# Reading a nanobody interface, change by change

The starting design is a nanobody (VHH) set against a largely helical face of a peptide maturation system acyl carrier-related protein from Clostridium. Every structure and binding outcome here is computed, not measured.

Target: MEAILEKTLDKQQVLDKLSEVIERRFNFSVKEISPSWENELILGSKFGFTPRELIYLFFEVQKEFNLRIPQEHILDGSFKTLAGIADSILQVYESEN

Starting nanobody: QVQLQESGGGLVQAGGSLRLSCAASGRTFSIEIMGWFRQAPGKEREFVATILRDDDYTYYTDSVKGRFTISRDNAKNTVYLQMNSLKPDDTAVYYCAATGSPGFGFTSEDFYDYWGQGTQVTVSS

Numbering is sequential along each chain, not an antibody scheme. The binder's CDR3 lays Phe104 and Phe106 on a hydrophobic patch including target Phe58 and Ile74, while CDR2 covers target Tyr56 and Phe59. Binder Glu32 (CDR1) and Asp62 (framework) form salt bridges with target Arg52 and Arg68, respectively.

Each round alters the reference, the best design so far.

## Round 1: P102I and S108L

Is this variant a stronger or weaker binder than the reference?

Result: Much weaker, by prediction. In CDR3, Pro102 rests against target Arg52 and Ser108 has no stable partner. The variant finds no reliable pose, leaving the cause open.

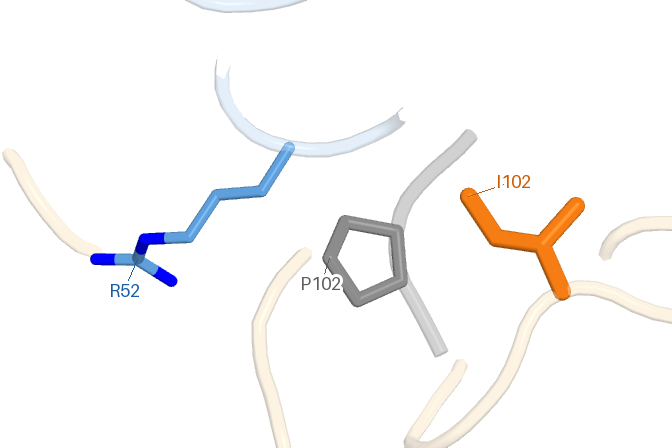
P102I overlaid on the earlier pose near Arg52, with the old side chain gray, the new orange and the target blue. The close-ups each come from a single predicted structure, whose polar contacts are dashed; the description keeps to bonds found in a majority of the models.

## Round 2: D54P and T107A

What are these changes likely to do to binding?

Result: Likely diminish it greatly. No dependable pose emerges. Alanine may forfeit Thr107's packing on target Gln71, while proline could distort CDR2, where Asp54 has no lasting contact.

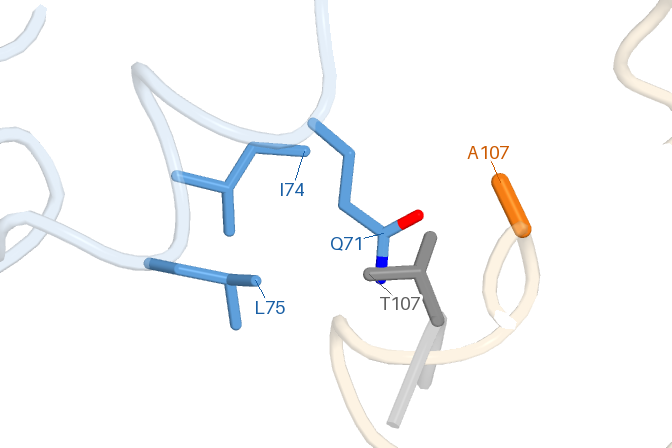
T107A with target Gln71, Ile74 and Leu75.

## Round 3: Y57F and F104L

Does this pair give the target a stronger partner?

Result: No, a weaker one is predicted. Phenylalanine lacks the hydroxyl for Tyr57's hydrogen bond to target Glu60, and leucine shrinks a side chain in the hydrophobic patch. The pose is uncertain, and either could matter.

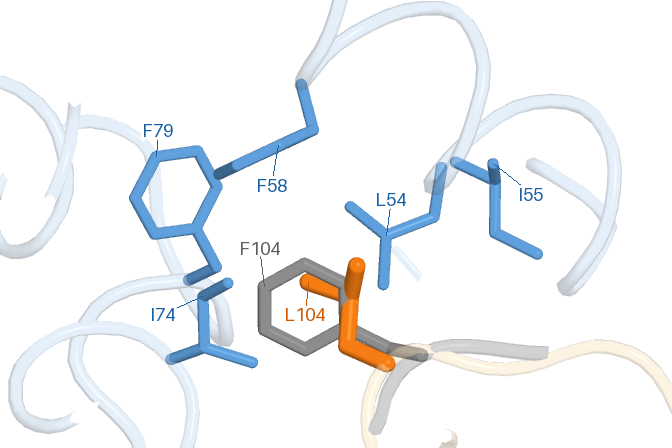
F104L with target Leu54, Phe58 and Phe79.

## Round 4: Y57N and F104Q

Do these changes undermine what the reference does well?

Result: Yes, severely, in the model. No convincing pose remains. Small polar amides presumably replace both rings poorly, Tyr57 against target Tyr56 and Phe59, and Phe104 in the patch.

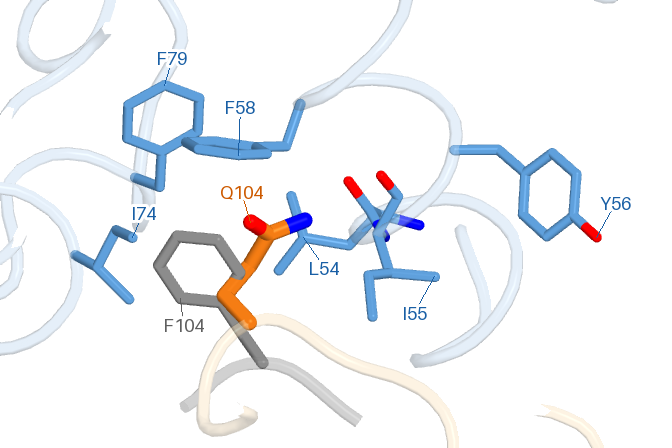
F104Q overlaid on the earlier pose near target Leu54, Phe58 and Phe79.

## Round 5: T58F and F104L

Is this pair affinity-enhancing, affinity-reducing or affinity-neutral?

Result: Affinity-enhancing, as computed, and it becomes the reference. Leu104 keeps target Leu54, Phe58 and Phe79, trading Ile74 for Ile55. Binder position 58, in CDR2, only grazes target Phe59 before and after. Leucine evidently can fit, which casts suspicion on Y57F in round 3.

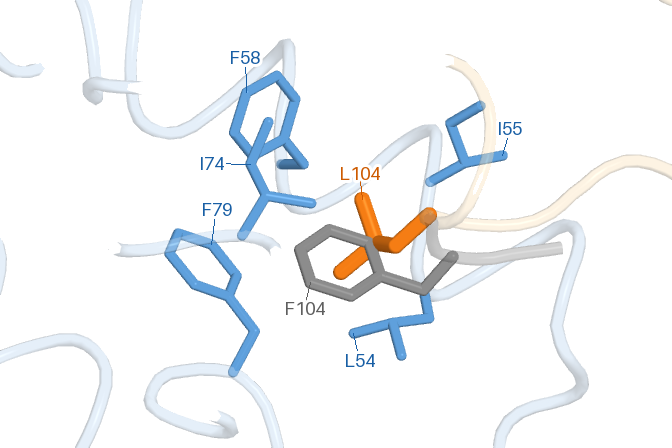
F104L with target Leu54, Ile55, Phe58 and Phe79.

## Round 6: D55Q and S108L

Will this variant bind more strongly or more weakly?

Result: Far more weakly, the model predicts. Neither Asp55 in CDR2 nor Ser108 holds the target steadily, so their contacts cannot explain why the pose becomes unreliable.

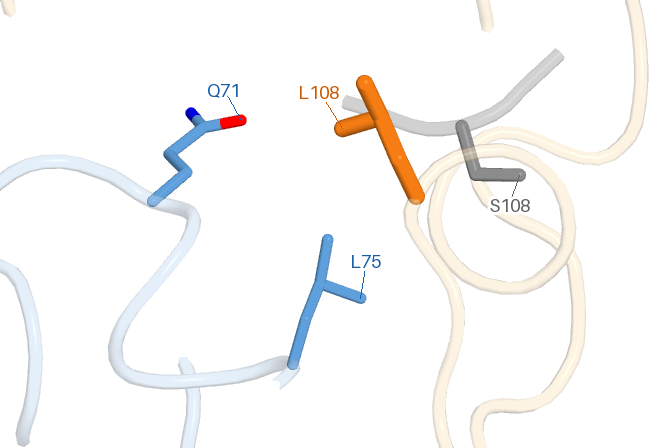
S108L with target Gln71 and Leu75.

## Round 7: L52T and L104Q

How is binding likely to respond?

Result: With a steep predicted drop. Leu52 in CDR2 lies against target Ile55, Tyr56 and Phe59, and Leu104 fills the patch. No clear pose survives; as in round 4, burying glutamine may be costly.

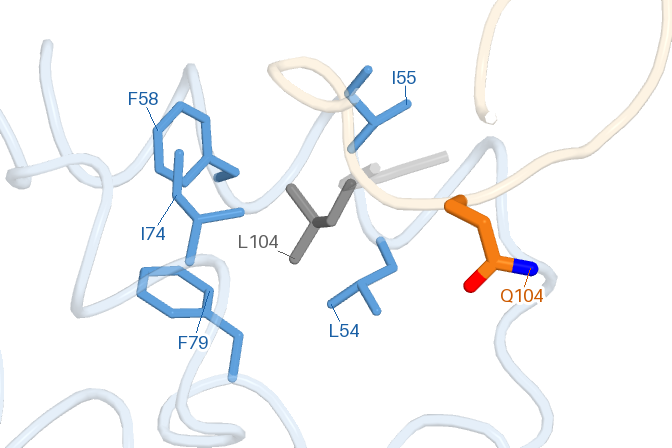
L104Q overlaid on the earlier pose near target Leu54, Ile55 and Phe58.

## Round 8: T107V and S108L

Does the target gain a stronger partner here?

Result: Yes, by prediction, and both changes are kept. Valine swaps threonine's hydroxyl for a methyl, retaining target Gln71 and adding Ile74 and Leu75. Leu108 also reaches that leucine, plausibly extending the hydrophobic seal. Given rounds 1 and 6, its value seems to depend on the accompanying change.

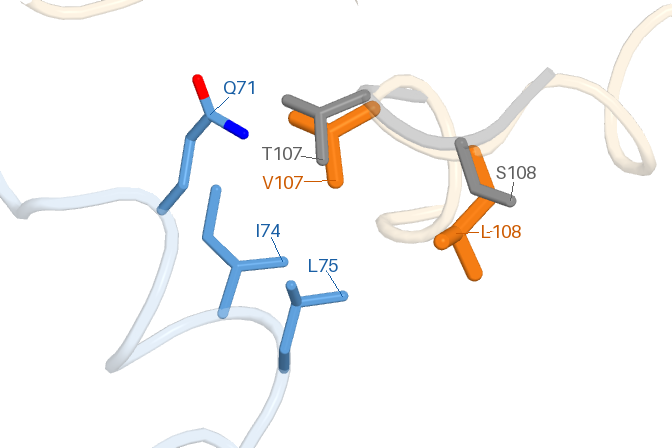
T107V and S108L with target Gln71, Ile74 and Leu75.

## Round 9: Y59K and P102H

Does this pair undercut the reference?

Result: Yes, heavily, as modelled, with no trustworthy pose. Tyr59 in CDR2 packs against target Phe58, Phe59 and Ile74 and hydrogen-bonds to Arg68 and the backbone of Ile69 and Gln71. Lysine probably cannot do both jobs, though histidine replacing Pro102 beside target Arg52 may contribute.

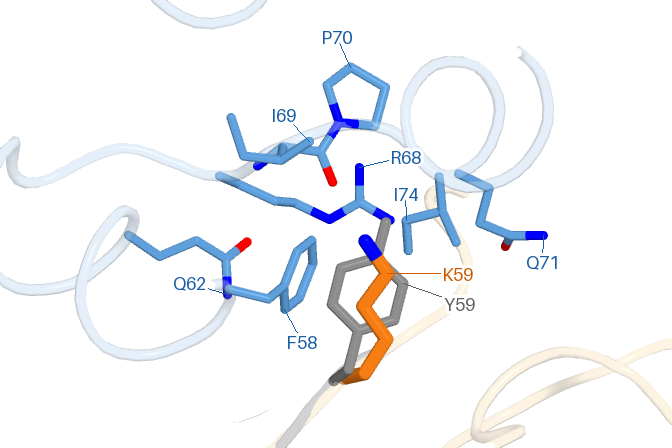
Y59K overlaid on the earlier pose near target Phe58, Arg68 and Gln71.

## Round 10: L52R and G103S

Would you class these as affinity-enhancing, reducing or neutral?

Result: Strongly reducing, by prediction. The pose is unresolved. Arginine may bring unwelcome charge where Leu52 meets target Ile55 and Tyr56; Gly103 in CDR3 merely brushes target Pro51 and Ile55.

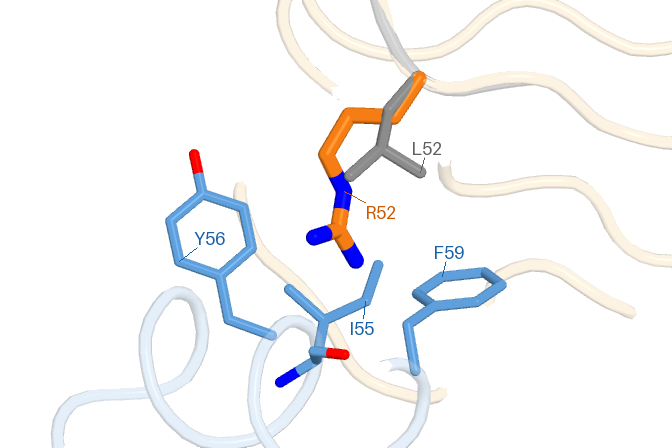
L52R overlaid on the earlier pose near target Ile55, Tyr56 and Phe59.

## Round 11: D55Q and G103R

Is this binder stronger or weaker than the reference?

Result: Stronger in the model, making it the new reference. Gln55 loses aspartate's faint touch on target Tyr56, and Arg103, like glycine, only skims target Pro51 and Ile55. Binder Pro102 gains a backbone-to-backbone hydrogen bond with target Arg52, so the benefit may be indirect.

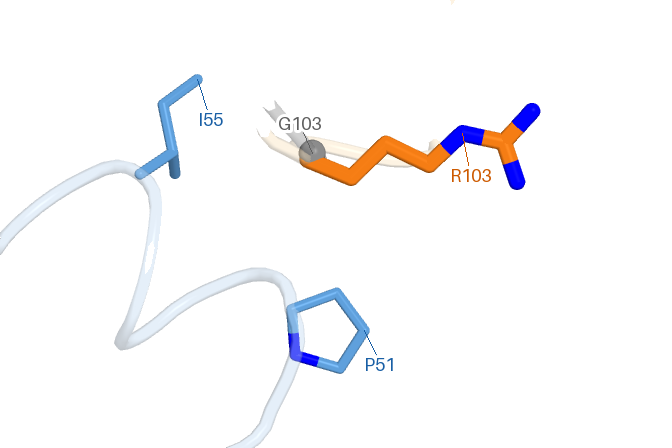
G103R with target Pro51 and Ile55.

## Round 12: L52N and R103E

What effect on binding should you expect?

Result: A large predicted loss, without a settled pose. Asparagine puts a polar group where Leu52 meets target Ile55, Tyr56 and Phe59, and glutamate reverses the charge at the edge of the site. Either could be responsible.

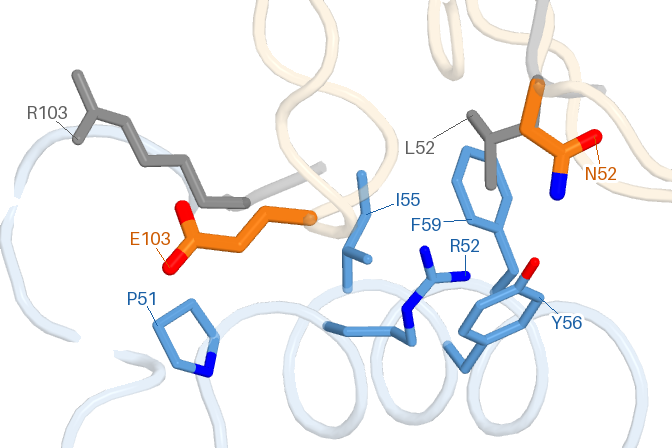
L52N and R103E overlaid on the earlier pose near target Pro51, Ile55 and Tyr56.

## Round 13: R53W and P102I

Do these make a stronger partner for the target?

Result: No, a computed equivalent, so the reference stays. Position 53 in CDR2 remains unengaged. Ile102 packs on target Arg52 and Ile55 but loses proline's backbone hydrogen bond. Perhaps compensating, binder Asp54 gains a salt bridge to target Arg52 and a hydrogen bond to target Tyr56, which binder Gln55 now also touches.

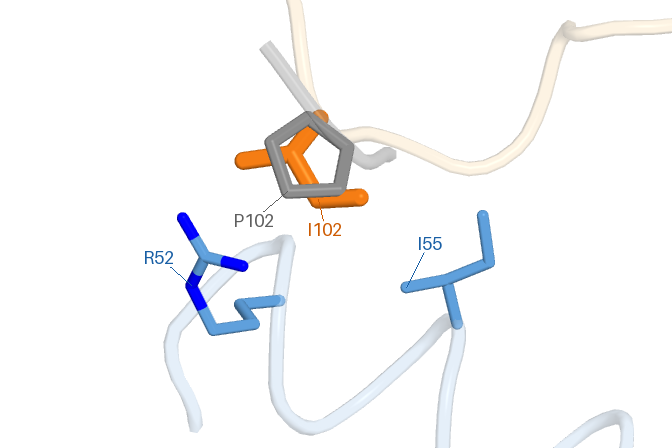
P102I with target Arg52 and Ile55.

## Round 14: R103W and F106M

Do these changes erode the reference's strengths?

Result: Yes, sharply, by prediction. Met106 keeps target Phe58 and Phe59 but loses Ile55 and Ile74, suggesting a flexible chain fills this space less well than a ring. Pro102's backbone hydrogen bond also disappears. Trp103 settling on target Pro51 and Leu104 on target Ile55 do not compensate.

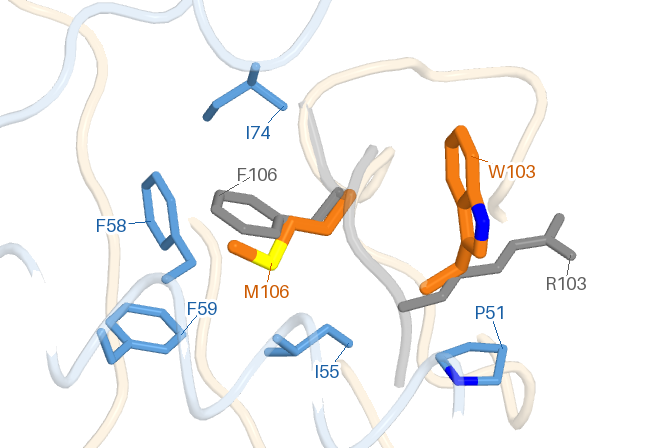
F106M and R103W with target Pro51, Ile55, Phe58 and Ile74.

## Round 15: L52A and D54Q

Which label fits: affinity-enhancing, reducing or neutral?

Result: About neutral, as computed, and not adopted. Alanine gives up Leu52's packing, Pro102's backbone hydrogen bond goes, and position 54 shifts its light touch from target Tyr56 to Glu60 and Lys63. New contacts may offset this: binder Glu32 hydrogen-bonds to target Tyr56, binder Asp56 pairs with target Lys63, and binder Tyr57 leans on target Glu60. Leu52 thus appears replaceable.

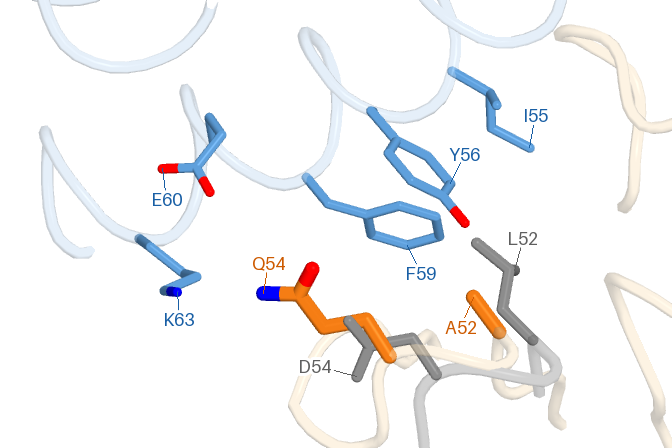
L52A and D54Q with target Tyr56, Phe59, Glu60 and Lys63.

## Round 16: Y57W and V107R

Stronger or weaker than the reference?

Result: Predicted to be far weaker, with no credible pose. Tryptophan may not reproduce Tyr57's bond to target Glu60, and arginine brings charge to Val107's hydrophobic seat on target Ile74 and Leu75.

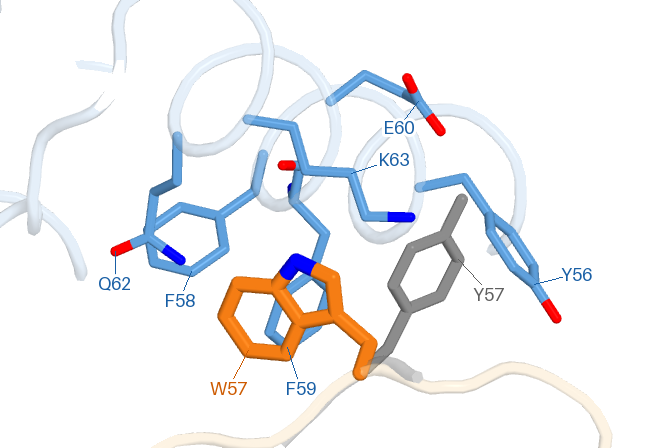
Y57W overlaid on the earlier pose near target Tyr56, Phe59 and Glu60.

## Round 17: E32D and D56W

What will these probably do to binding?

Result: Probably reduce it greatly. The pose is in doubt. Shorter aspartate may miss Glu32's salt bridge with target Arg52, or tryptophan may crowd CDR2, where Asp56 has no regular partner.

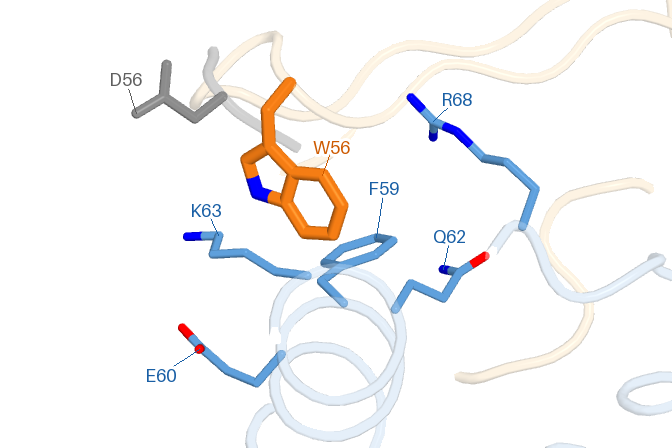
D56W with target Phe59, Glu60 and Lys63.

## Round 18: I33G and Y59G

Does this pair offer the target a stronger partner?

Result: No, a much weaker one is expected, and no firm pose forms. Glycine removes Tyr59's ring and hydroxyl, and presumably its packing and hydrogen bonds. Ile33 in CDR1 hardly meets target Ile55 but might support the loops.

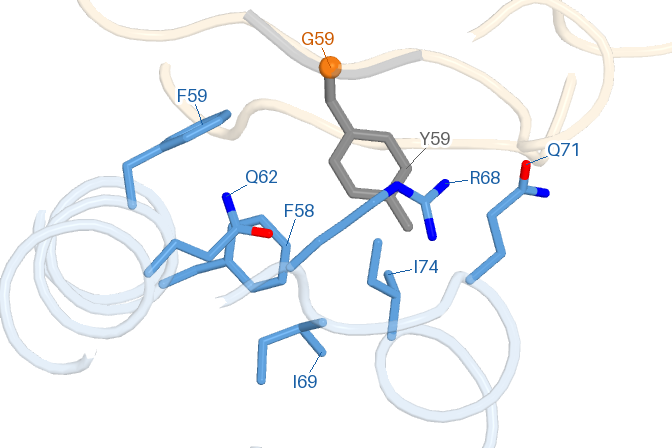
Y59G overlaid on the earlier pose near target Phe58, Arg68 and Gln71.

## Round 19: P102D and R103G

Do these changes set the reference back?

Result: No, the variant keeps pace in the model, and the reference stands. Asp102 trades the backbone hydrogen bond for a salt bridge with target Arg52 and adds packing on Pro51 and Ile55; position 103 stays peripheral. Leu104 exchanges target Ile74 for Ile55, Tyr57 loses its bond to target Glu60, and Tyr59 its packing on target Gln71. Gains and losses seem to cancel.

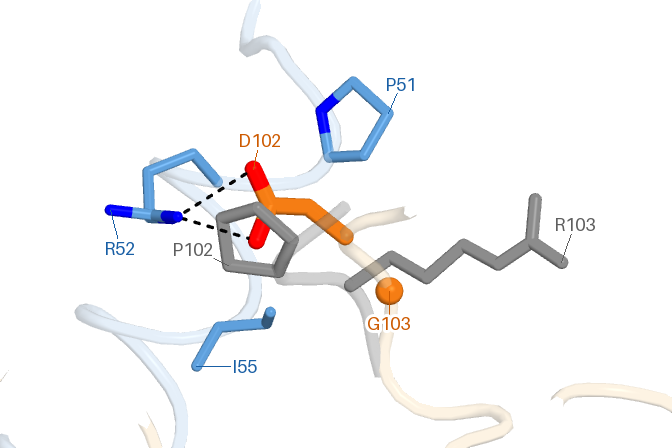
P102D and R103G with target Pro51, Arg52 and Ile55.

## What this target wants from a binder

The best design comes from round 11 and carries D55Q, T58F, G103R, F104L, T107V and S108L. It is predicted to bind far better than the start, with a confidently modelled interface.

Final nanobody: QVQLQESGGGLVQAGGSLRLSCAASGRTFSIEIMGWFRQAPGKEREFVATILRDQDYFYYTDSVKGRFTISRDNAKNTVYLQMNSLKPDDTAVYYCAATGSPRLGFVLEDFYDYWGQGTQVTVSS

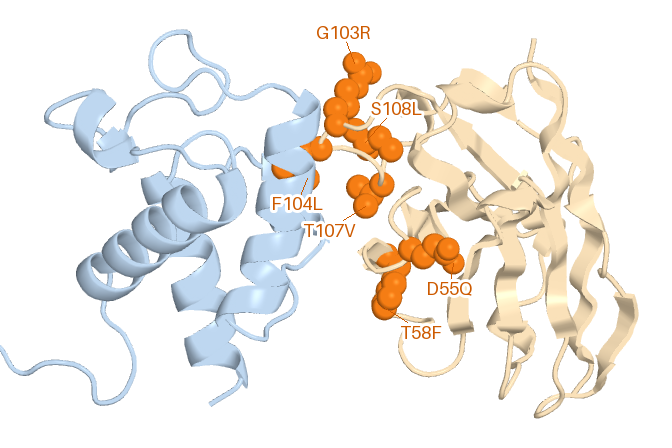
The final complex, with the target pale blue, the binder pale orange and changed side chains as orange spheres.

Changes always come in pairs, so individual preferences are inferences. The predictions favor a hydrophobic CDR3: leucine or phenylalanine at 104, phenylalanine at 106, and Val107 together with Leu108, covering the target from Leu54 and Phe58 to Ile74 and Leu75. In CDR2 they favor tyrosines at 57 and 59, which combine packing with hydrogen bonding. At the rim, binder Glu32 and Asp62 suit target Arg52 and Arg68.

There is some freedom at binder position 102, where proline, isoleucine and aspartate can all serve, and at 52, where leucine or alanine can. The predictions argue against polar or charged residues at 52 and 104, a charge at 107, and replacing Tyr57, Tyr59 or Phe106.